Design review of a minibinder against a ubiquinone-binding protein

The starting design is a helical minibinder of 69 residues that sits against a group of strands in its target, a ubiquinone-binding protein from Gammaproteobacteria. All structures and binding outcomes described here are computed, not measured.

Target sequence: MAVIERSALVLHSARQMFDLVNDVIHYPSFLPWCDGVEIHSQSEEEVVASLNINKGGVKQRFTTCNQLIEGHRIEMRLVDGPFSSLSGAWGFKALNETACKVSLDLHFEVSGSLTNIAVGKVFQQVANAMVDAFVKRAGEVYGA

Starting design: DKYKKEVLEILKKYYKDPELEKLAEKVIEKKPEKAKLIYDIAKEGVEEGYFNDPEEKESFLKILKTLAQ

Computed backbone of the complex, before any changes:
């Protein structure tokens, strides 16, 4: 079982950070490890999407079902991928109208094959860097 | 002004990090309107138990450095 628990205080609203993270179609434009995104369904309450990750020549594709609590939380569950399990959540807690705390909690496991061990290591690297990547992107998009 | 005193008391009592205290004081002196935000961050850290977490303290320092600019 691998665990990612990361957080950051940001000078952007909870709404801004929620919208940025939920805008999965744009991930390939600023995440160097993301080769593509396919949205299978999208509503105000749920997004089902596949992400193609390519880092260090290690490629993987996984699909999550994301349950949305608009402006507050994105709960992720695995639909399909190289993991025996994957679940987690993004949290966006407002501190005031222009600042929030962004958090990411992820839990995953891979099967014991050599290929899946490399996939797991790459995913952990990517996931551990996610919060910082979105904090940086927020400055590019929202001007701070 | 009111928030400045409360922030420094919270930081001294719970966070016990001289760099954090010094920078928070500098920011509030230069930008008094930010005192409420700094208070809210510090108070949440006490209420949720984050004041002992090195990652949370580093994030707090980053915010203060940004506000000090």
């Amino acid at each position: 079982m691998a665990v990612i628990e990361r957080s950051a205080l940001v000078l952007h609203s909870a709404r801004q950070m929620f919208d940025l993270v939920n805008d999965v179609i744009h991930y390939p434009s600023f995440l160097p490890w993301c080769d593509g995104v396919e949205i299978h369904s999208q509503s105000e309450e749920e997004v089902v999407a596949s992400l193609n990750i390519n880092k260090g020549g290690v490629k993987q594709r996984f699909t999550t079902c994301n349950q949305l609590i608009e402006g507050h939380r994105i709960e992720m569950r695995l639909v399909d991928g190289p993991f025996s399990s994957l679940s987690g959540a993004w949290g966006f807690k407002a501190l005031n109208e222009t600042a929030c705390k962004v958090s990411l909690d992820l839990h995953f496991e891979v099967s014991g094959s050599l290929t899946n061990i490399a996939v797991g290591k790459v995913f952990q690297q990517v996931a551990n860097a996610m919060v910082d990547a979105f904090v940086k992107r927020a400055g590019e998009v929202y001007g701070a | 002004d009111k928030y400045k005193k409360e922030v420094l008391e919270i930081l001294k009592k719970y966070y016990k990090d001289p760099e954090l205290e010094k920078l928070a004081e500098k920011v509030i002196e230069k930008k008094p309107e930010k005192a409420k935000l700094i208070y809210d961050i510090a108070k949440e850290g006490v209420e949720e138990g984050y004041f002992n977490d090195p990652e949370e303290k580093e994030s707090f320092l980053k915010i203060l450095k940004t506000l000090a600019q």

The binder's fourth helix runs along the target's N-terminal strand. Binder Glu55 forms a salt bridge with target Arg6, binder Glu56 reaches target Ser7 and Lys101, and binder Ser59 hydrogen bonds to the backbone of target Leu9. Further along, binder Ile63 rests on target Leu9, Val10 and Leu11, the last a loop residue also met by binder Thr66 and Leu67. From the third helix, binder Ile41 touches target Leu95, while binder Glu44 and Glu48 pair with target Lys93. Binder Tyr50, in the loop between these helices, hydrogen bonds to target Lys101. Each design is made from the best one so far, called the incumbent, and compared with it.

1. The predicted change in binding for E56Y is a large increase. The original glutamate, on the fourth helix, makes a hydrogen bond to target Ser7 and a salt bridge with target Lys101. Tyrosine gives these up to lie against target Leu9 and Lys101. Elsewhere, binder Glu55 gains a hydrogen bond to the backbone of target Ser7, and binder Ile41 loses touch with target Leu95. A ring covering the leucine and the lysine's hydrocarbon stem probably suits this spot better than a charge does. This design becomes the incumbent.

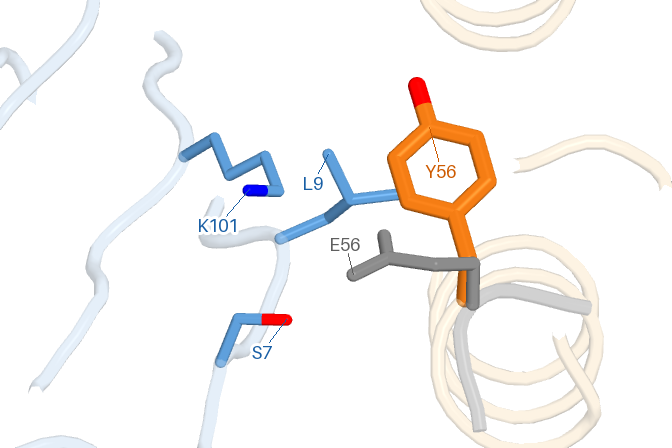
E56Y beside target Ser7, Leu9 and Lys101, with the old side chain in gray, the new one in orange and the target's residues in blue. In every panel, a dashed line is a polar contact in that particular model; the description keeps to bonds found in a majority of the models.

2. In the modelled complex, D1S+K26L+D40N enhances affinity. Binder positions 1 and 26 have no lasting contact with the target before or after. On the third helix, Asp40 only grazes target Leu95, whereas Asn40 hydrogen bonds to its backbone, and binder Ile41 regains its contact with that leucine. An amide can donate a hydrogen bond where a carboxylate cannot, which offers a plausible explanation, but no design separates the three edits. All three are carried forward.

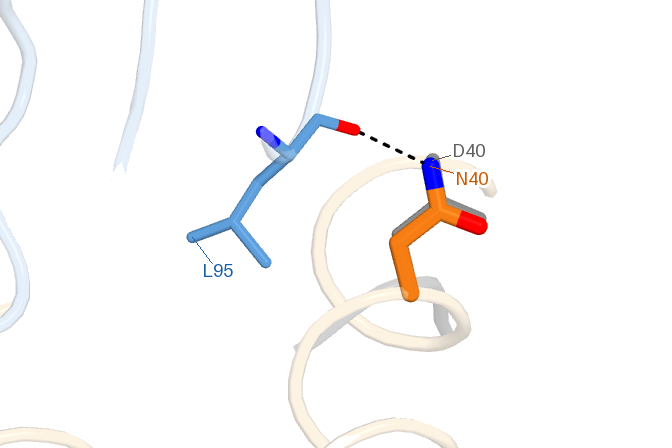
D40N shown with target Leu95.

3. According to the prediction, the E55D design binds far worse than the incumbent. Aspartate on the fourth helix keeps the packing and salt bridge with target Arg6 but loses the hydrogen bond to the backbone of target Ser7. A new contact between binder Ser59 and target Ala8 does not compensate. Since the charge is unchanged, the likely issue is reach: glutamate's extra methylene lets it engage the arginine and the strand backbone together. Glu55 stays.

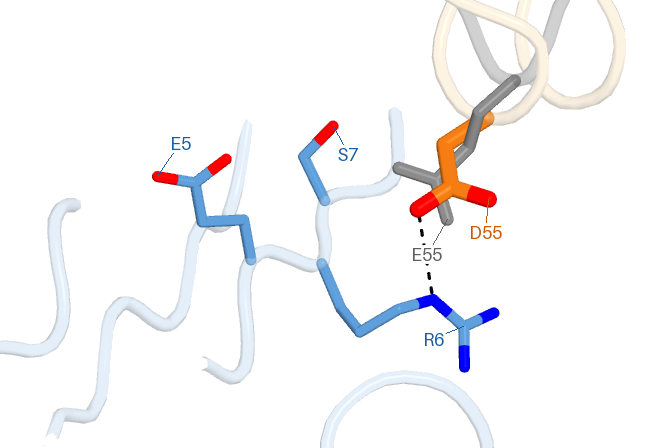
E55D shown with target Glu5, Arg6 and Ser7.

4. It seems from the prediction that I63G, placed in the incumbent, is strongly unfavorable to binding. Binder Ile63 covers target Leu9, Val10 and Leu11, and with glycine there the binder cannot be placed reliably on the target. There are thus no new contacts to read, but removing the side chain presumably uncovers this hydrophobic patch, and glycine may also destabilize the fourth helix. The edit is dropped.

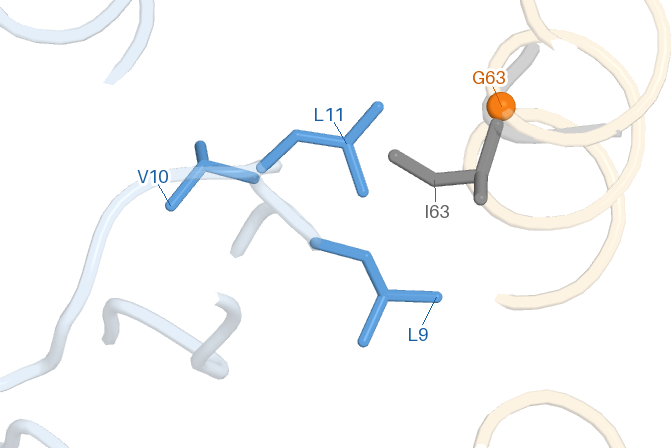
I63G laid onto the earlier design's pose, beside target Leu9, Val10 and Leu11.

5. With Y50Q, the binder's predicted grip on the target tightens. The loop tyrosine leans on target Lys101 and hydrogen bonds to it, while glutamine hydrogen bonds to both Lys101 and Ser7 of the target. The lysine also changes partners, gaining packing and a salt bridge from binder Glu44 and losing its contact with binder Tyr56. A slimmer, flexible amide may fit this polar corner better than a ring, though the gain cannot be assigned to any single contact. This design becomes the incumbent.

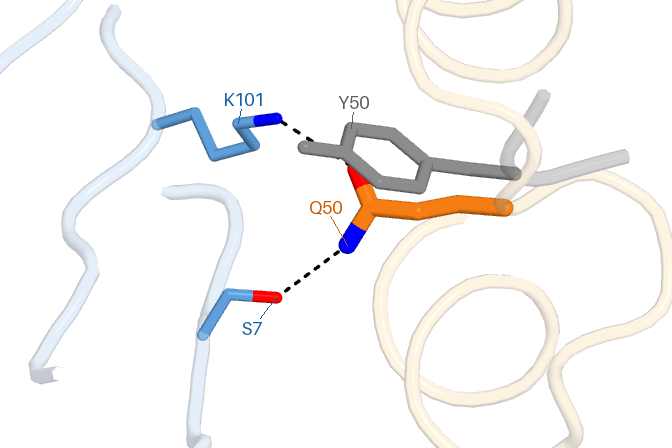
Y50Q shown with target Ser7 and Lys101.

6. The computed change in binding for K4Y+E44L+E55D is a decrease. Binder position 4 stays off the target. Leu44 still touches target Lys93 and Lys101, but lacks the glutamate's salt bridges to them and its contact with target Leu95. Asp55 retains only the salt bridge with target Arg6. Binder Glu48 and Tyr56 take up contact with target Lys101, and binder Gln50 loses its bond to target Ser7. E55D is the natural suspect, given its effect alone in design 3, although the loss here is smaller. None of the edits is kept.

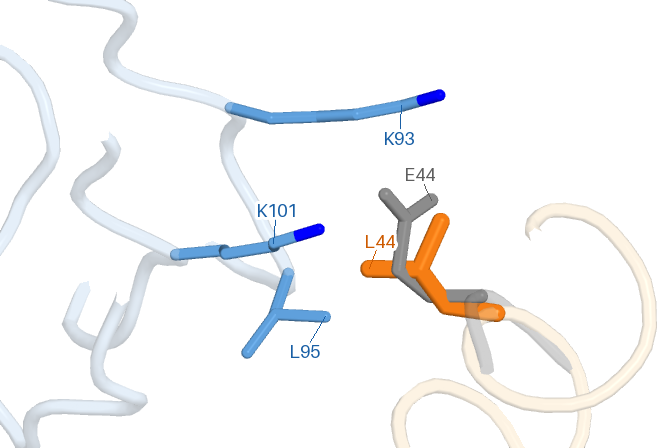
E44L shown with target Lys93, Leu95 and Lys101.

7. For the binder in complex with the target, E9R is predicted to be affinity-neutral. This position lies on the binder's first helix, where neither glutamate nor arginine makes a persistent contact with the target. The charge reversal is probably too remote from the interface to matter, and the incumbent stands.

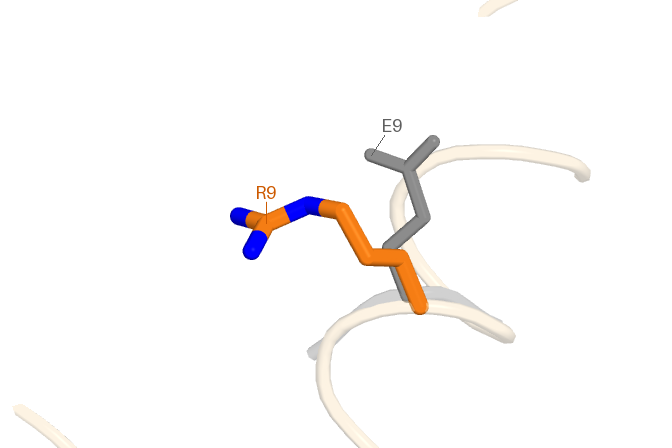
E9R on the binder, with no target residue close enough to be drawn.

8. The I41K design is predicted to bind far worse than the incumbent. Binder Ile41 reaches from the third helix to target Leu9 and Leu95, linking two stretches of the site, and the lysine version yields no dependable bound arrangement. A likely reason is that an ammonium group between leucines would have to shed water without finding a countercharge. Ile41 stays.

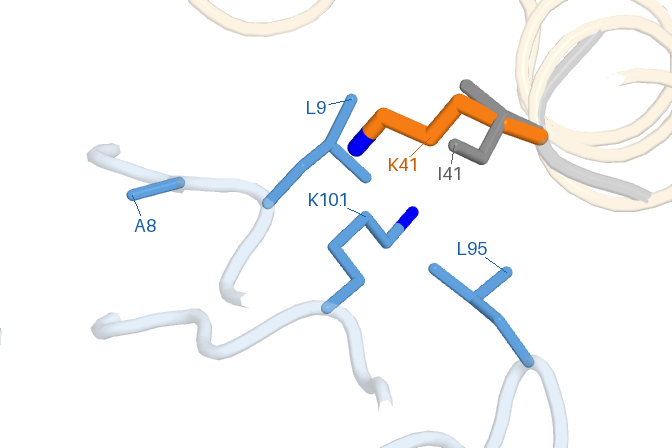
I41K laid onto the earlier design's pose, beside target Ala8, Leu9, Leu95 and Lys101.

9. Placed in the incumbent, F51Y appears inconsequential for predicted binding. Although it follows Gln50 in the binder's loop, position 51 holds no steady contact with the target as either residue. The added hydroxyl apparently finds no partner across the interface, and the edit is not kept.

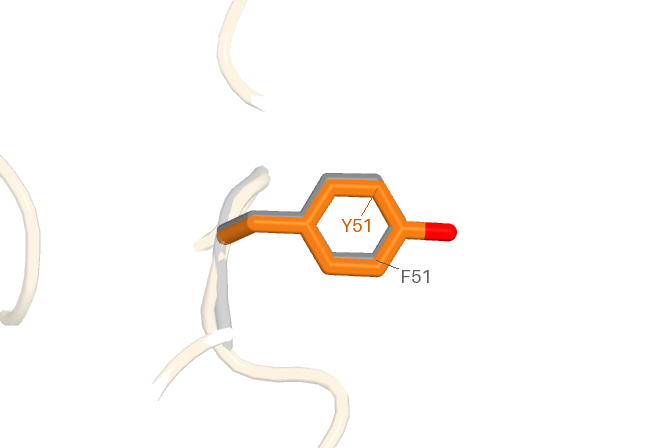
F51Y on the binder, with no target residue near enough to show.

10. The modelled grip of the K5D+E33K+F51Y design neither tightens nor loosens. The edits reverse charges on the binder's first and third helices and repeat the loop tyrosine. None of the old or new side chains engages the target, which is consistent with the unchanged result. The incumbent stands.

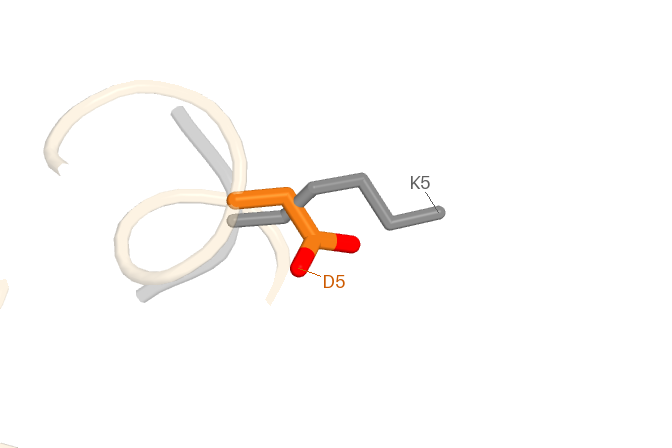
K5D on the binder, with no target residue within drawing range.

11. For K4Y+V7T+N52G, essentially no change in binding is predicted. Binder positions 4 and 7 belong to the first helix and position 52 to the loop, and all lack stable target contacts before and after. Even the extra backbone freedom that glycine allows close to binder Gln50 has no evident net effect in this combination. These edits are set aside.

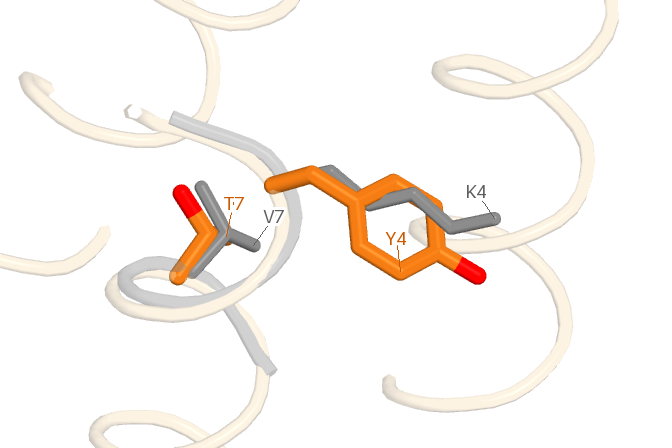
K4Y+V7T on the binder, with no target residue close enough to be drawn.

12. In the computed complex, E44L alone is an affinity-neutral edit. As in design 6, leucine keeps the packing against target Lys93 and Lys101 while giving up the salt bridges and the contact with target Leu95, and binder Gln50 loses its bond to target Ser7. Meanwhile, target Lys101 gains a salt bridge from binder Glu48 and packing from binder Tyr56, which may offset those losses. The result strengthens the case that E55D caused the decline in design 6. The incumbent keeps Glu44.

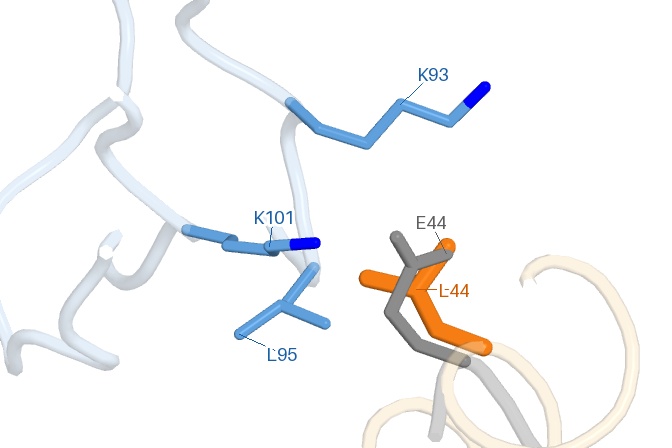
E44L beside target Lys93, Leu95 and Lys101.

13. By the prediction, the E55W design binds worse than the incumbent. Tryptophan still lies against target Arg6, but the salt bridge and the hydrogen bond to the backbone of target Ser7 are gone, and binder Gln50 also lets go of that serine. Aspartate and tryptophan both forfeit the backbone bond, suggesting that neither charge nor packing alone replaces glutamate's combination of length and acidity. The edit is dropped.

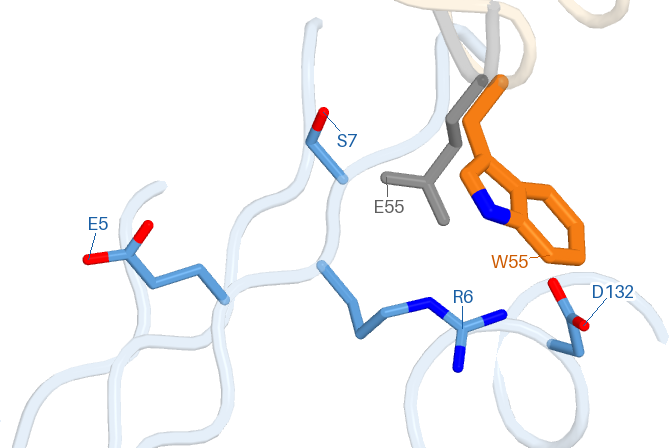
E55W shown with target Glu5, Arg6, Ser7 and Asp132.

14. It seems that K5E+N52H+I63V makes little difference to computed binding. Binder positions 5 and 52 remain out of contact. Val63 holds target Leu9 and Leu11 but no longer reaches target Val10, while binder Phe60 settles against target Leu9 and binder Leu67 against target Leu11. A slightly smaller branched side chain appears acceptable in this combination, perhaps because its neighbors help cover the patch. The incumbent is unchanged.

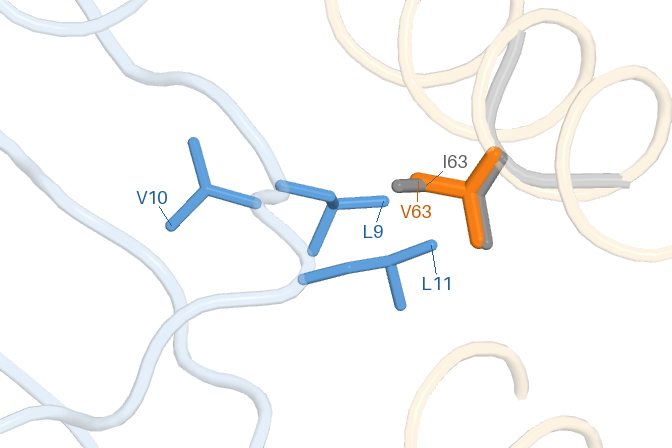
I63V shown with target Leu9, Val10 and Leu11.

15. With I63Y, the expected grip on the target loosens sharply. Where isoleucine fits against target Leu9, Val10 and Leu11, tyrosine leaves the binder without a trustworthy docked position. Its long, hydroxyl-tipped ring is probably too bulky for the space. Taken with glycine and valine, this points to a need for a medium-sized aliphatic side chain, and Ile63 stays.

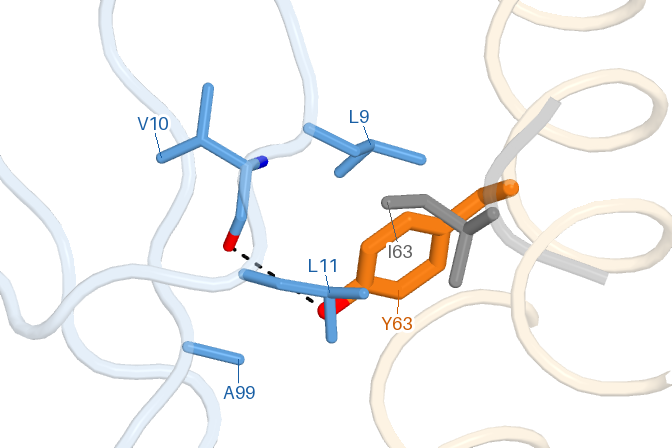
I63Y shown with target Leu9, Val10, Leu11 and Ala99.

16. The predicted change in binding for I41Y is a large decrease. Tyrosine preserves the isoleucine's contacts with target Leu9 and Leu95 and adds a hydrogen bond to the backbone of target Val10. Binder Phe60 and Leu67 gain contacts with target Leu9 and Leu11 respectively, while binder Leu37 loses target Leu95. These contacts do not explain so large a drop. One possibility, which also fits lysine, is that a longer side chain with a polar tip disturbs a snug hydrophobic fit. The edit is dropped.

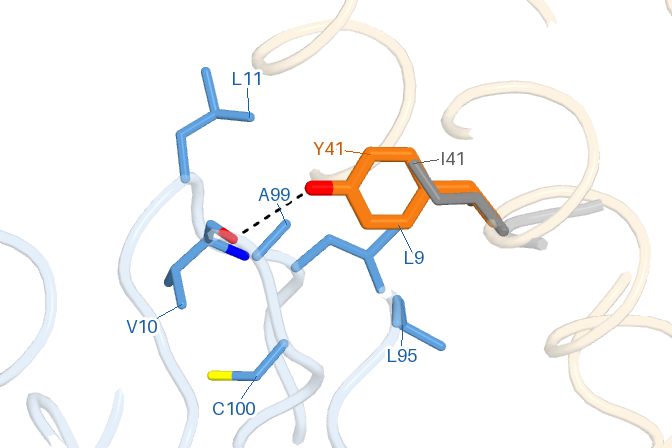
I41Y shown with target Leu9, Val10, Leu11, Leu95, Ala99 and Cys100.

17. In the modelled complex, S59Y greatly reduces affinity. Binder Ser59 sits close against target Leu9 and hydrogen bonds to its backbone, and with tyrosine no well-defined binding mode emerges. The fourth helix probably passes too near the strand here to admit a ring, and tyrosine's hydroxyl would lie too far out to make the same bond. Ser59 stays.

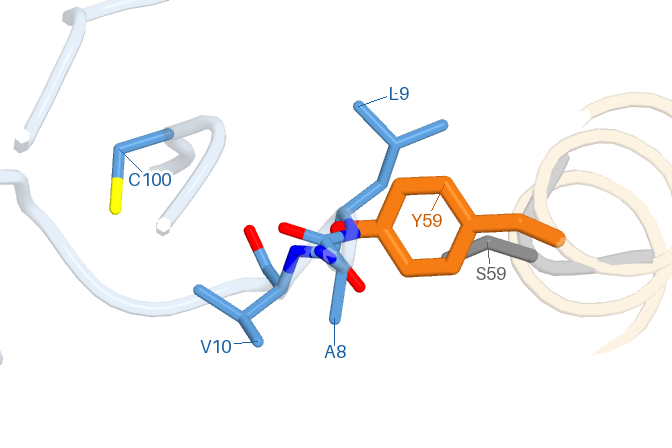
S59Y laid onto the earlier design's pose, beside target Ala8, Leu9, Val10 and Cys100.

18. According to the prediction, the E44K design binds worse than the incumbent. Lysine touches only target Leu95, losing the glutamate's packing and salt bridges with target Lys93 and Lys101. Binder Glu48 and Tyr56 again pick up target Lys101, while binder Leu37 loses target Leu95 and binder Gln50 loses target Ser7. Because leucine also lacks the salt bridges at no predicted cost, repulsion from the target's lysines and the lost packing are likelier causes. The edit is not kept.

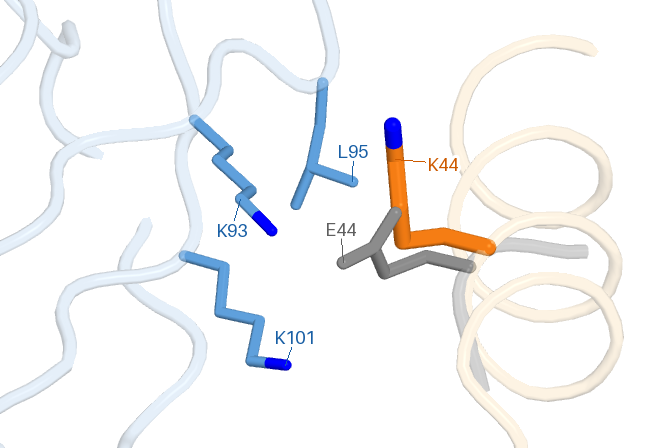
E44K shown with target Lys93, Leu95 and Lys101.

The best design overall is design 5, which carries D1S+K26L+D40N+Y50Q+E56Y. It is predicted to bind far better than the starting design, and its interface is modelled with confidence.

Final design: SKYKKEVLEILKKYYKDPELEKLAELVIEKKPEKAKLIYNIAKEGVEEGQFNDPEYKESFLKILKTLAQ

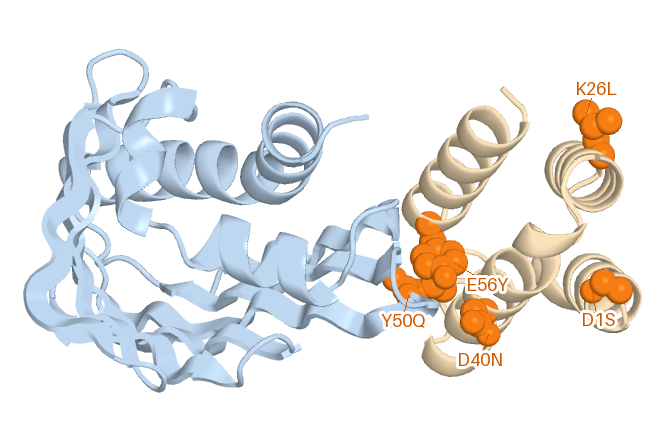
The whole final complex, with the target in pale blue, the binder in pale orange and the side chains that differ from the start as orange spheres.

The predictions favor a binder that closely covers the hydrophobic surface formed by target Leu9, Val10, Leu11 and Leu95. That calls for isoleucine at binder position 41 and a branched aliphatic residue at 63, either isoleucine or, in the one combination tried, valine. Binder Leu37 and Thr66 cover the edges. Tyrosine at binder position 56, resting on target Leu9, brings the largest predicted gain.

Around this surface, the predictions favor polar side chains sized to reach the target's backbone: binder Glu55 to target Ser7, with a salt bridge to target Arg6; binder Ser59 to target Leu9; and probably binder Asn40 to target Leu95, though that edit is never tested alone. Glutamine is preferred to tyrosine at binder position 50. Binder position 44, facing target Lys93 and Lys101, accepts glutamate or leucine.

The binder residues to avoid, on these predictions, are tyrosine at 41, 59 or 63, lysine at 41 or 44, glycine at 63, and aspartate or tryptophan at 55. Designs that edit only positions out of contact with the target leave predicted binding about where it is.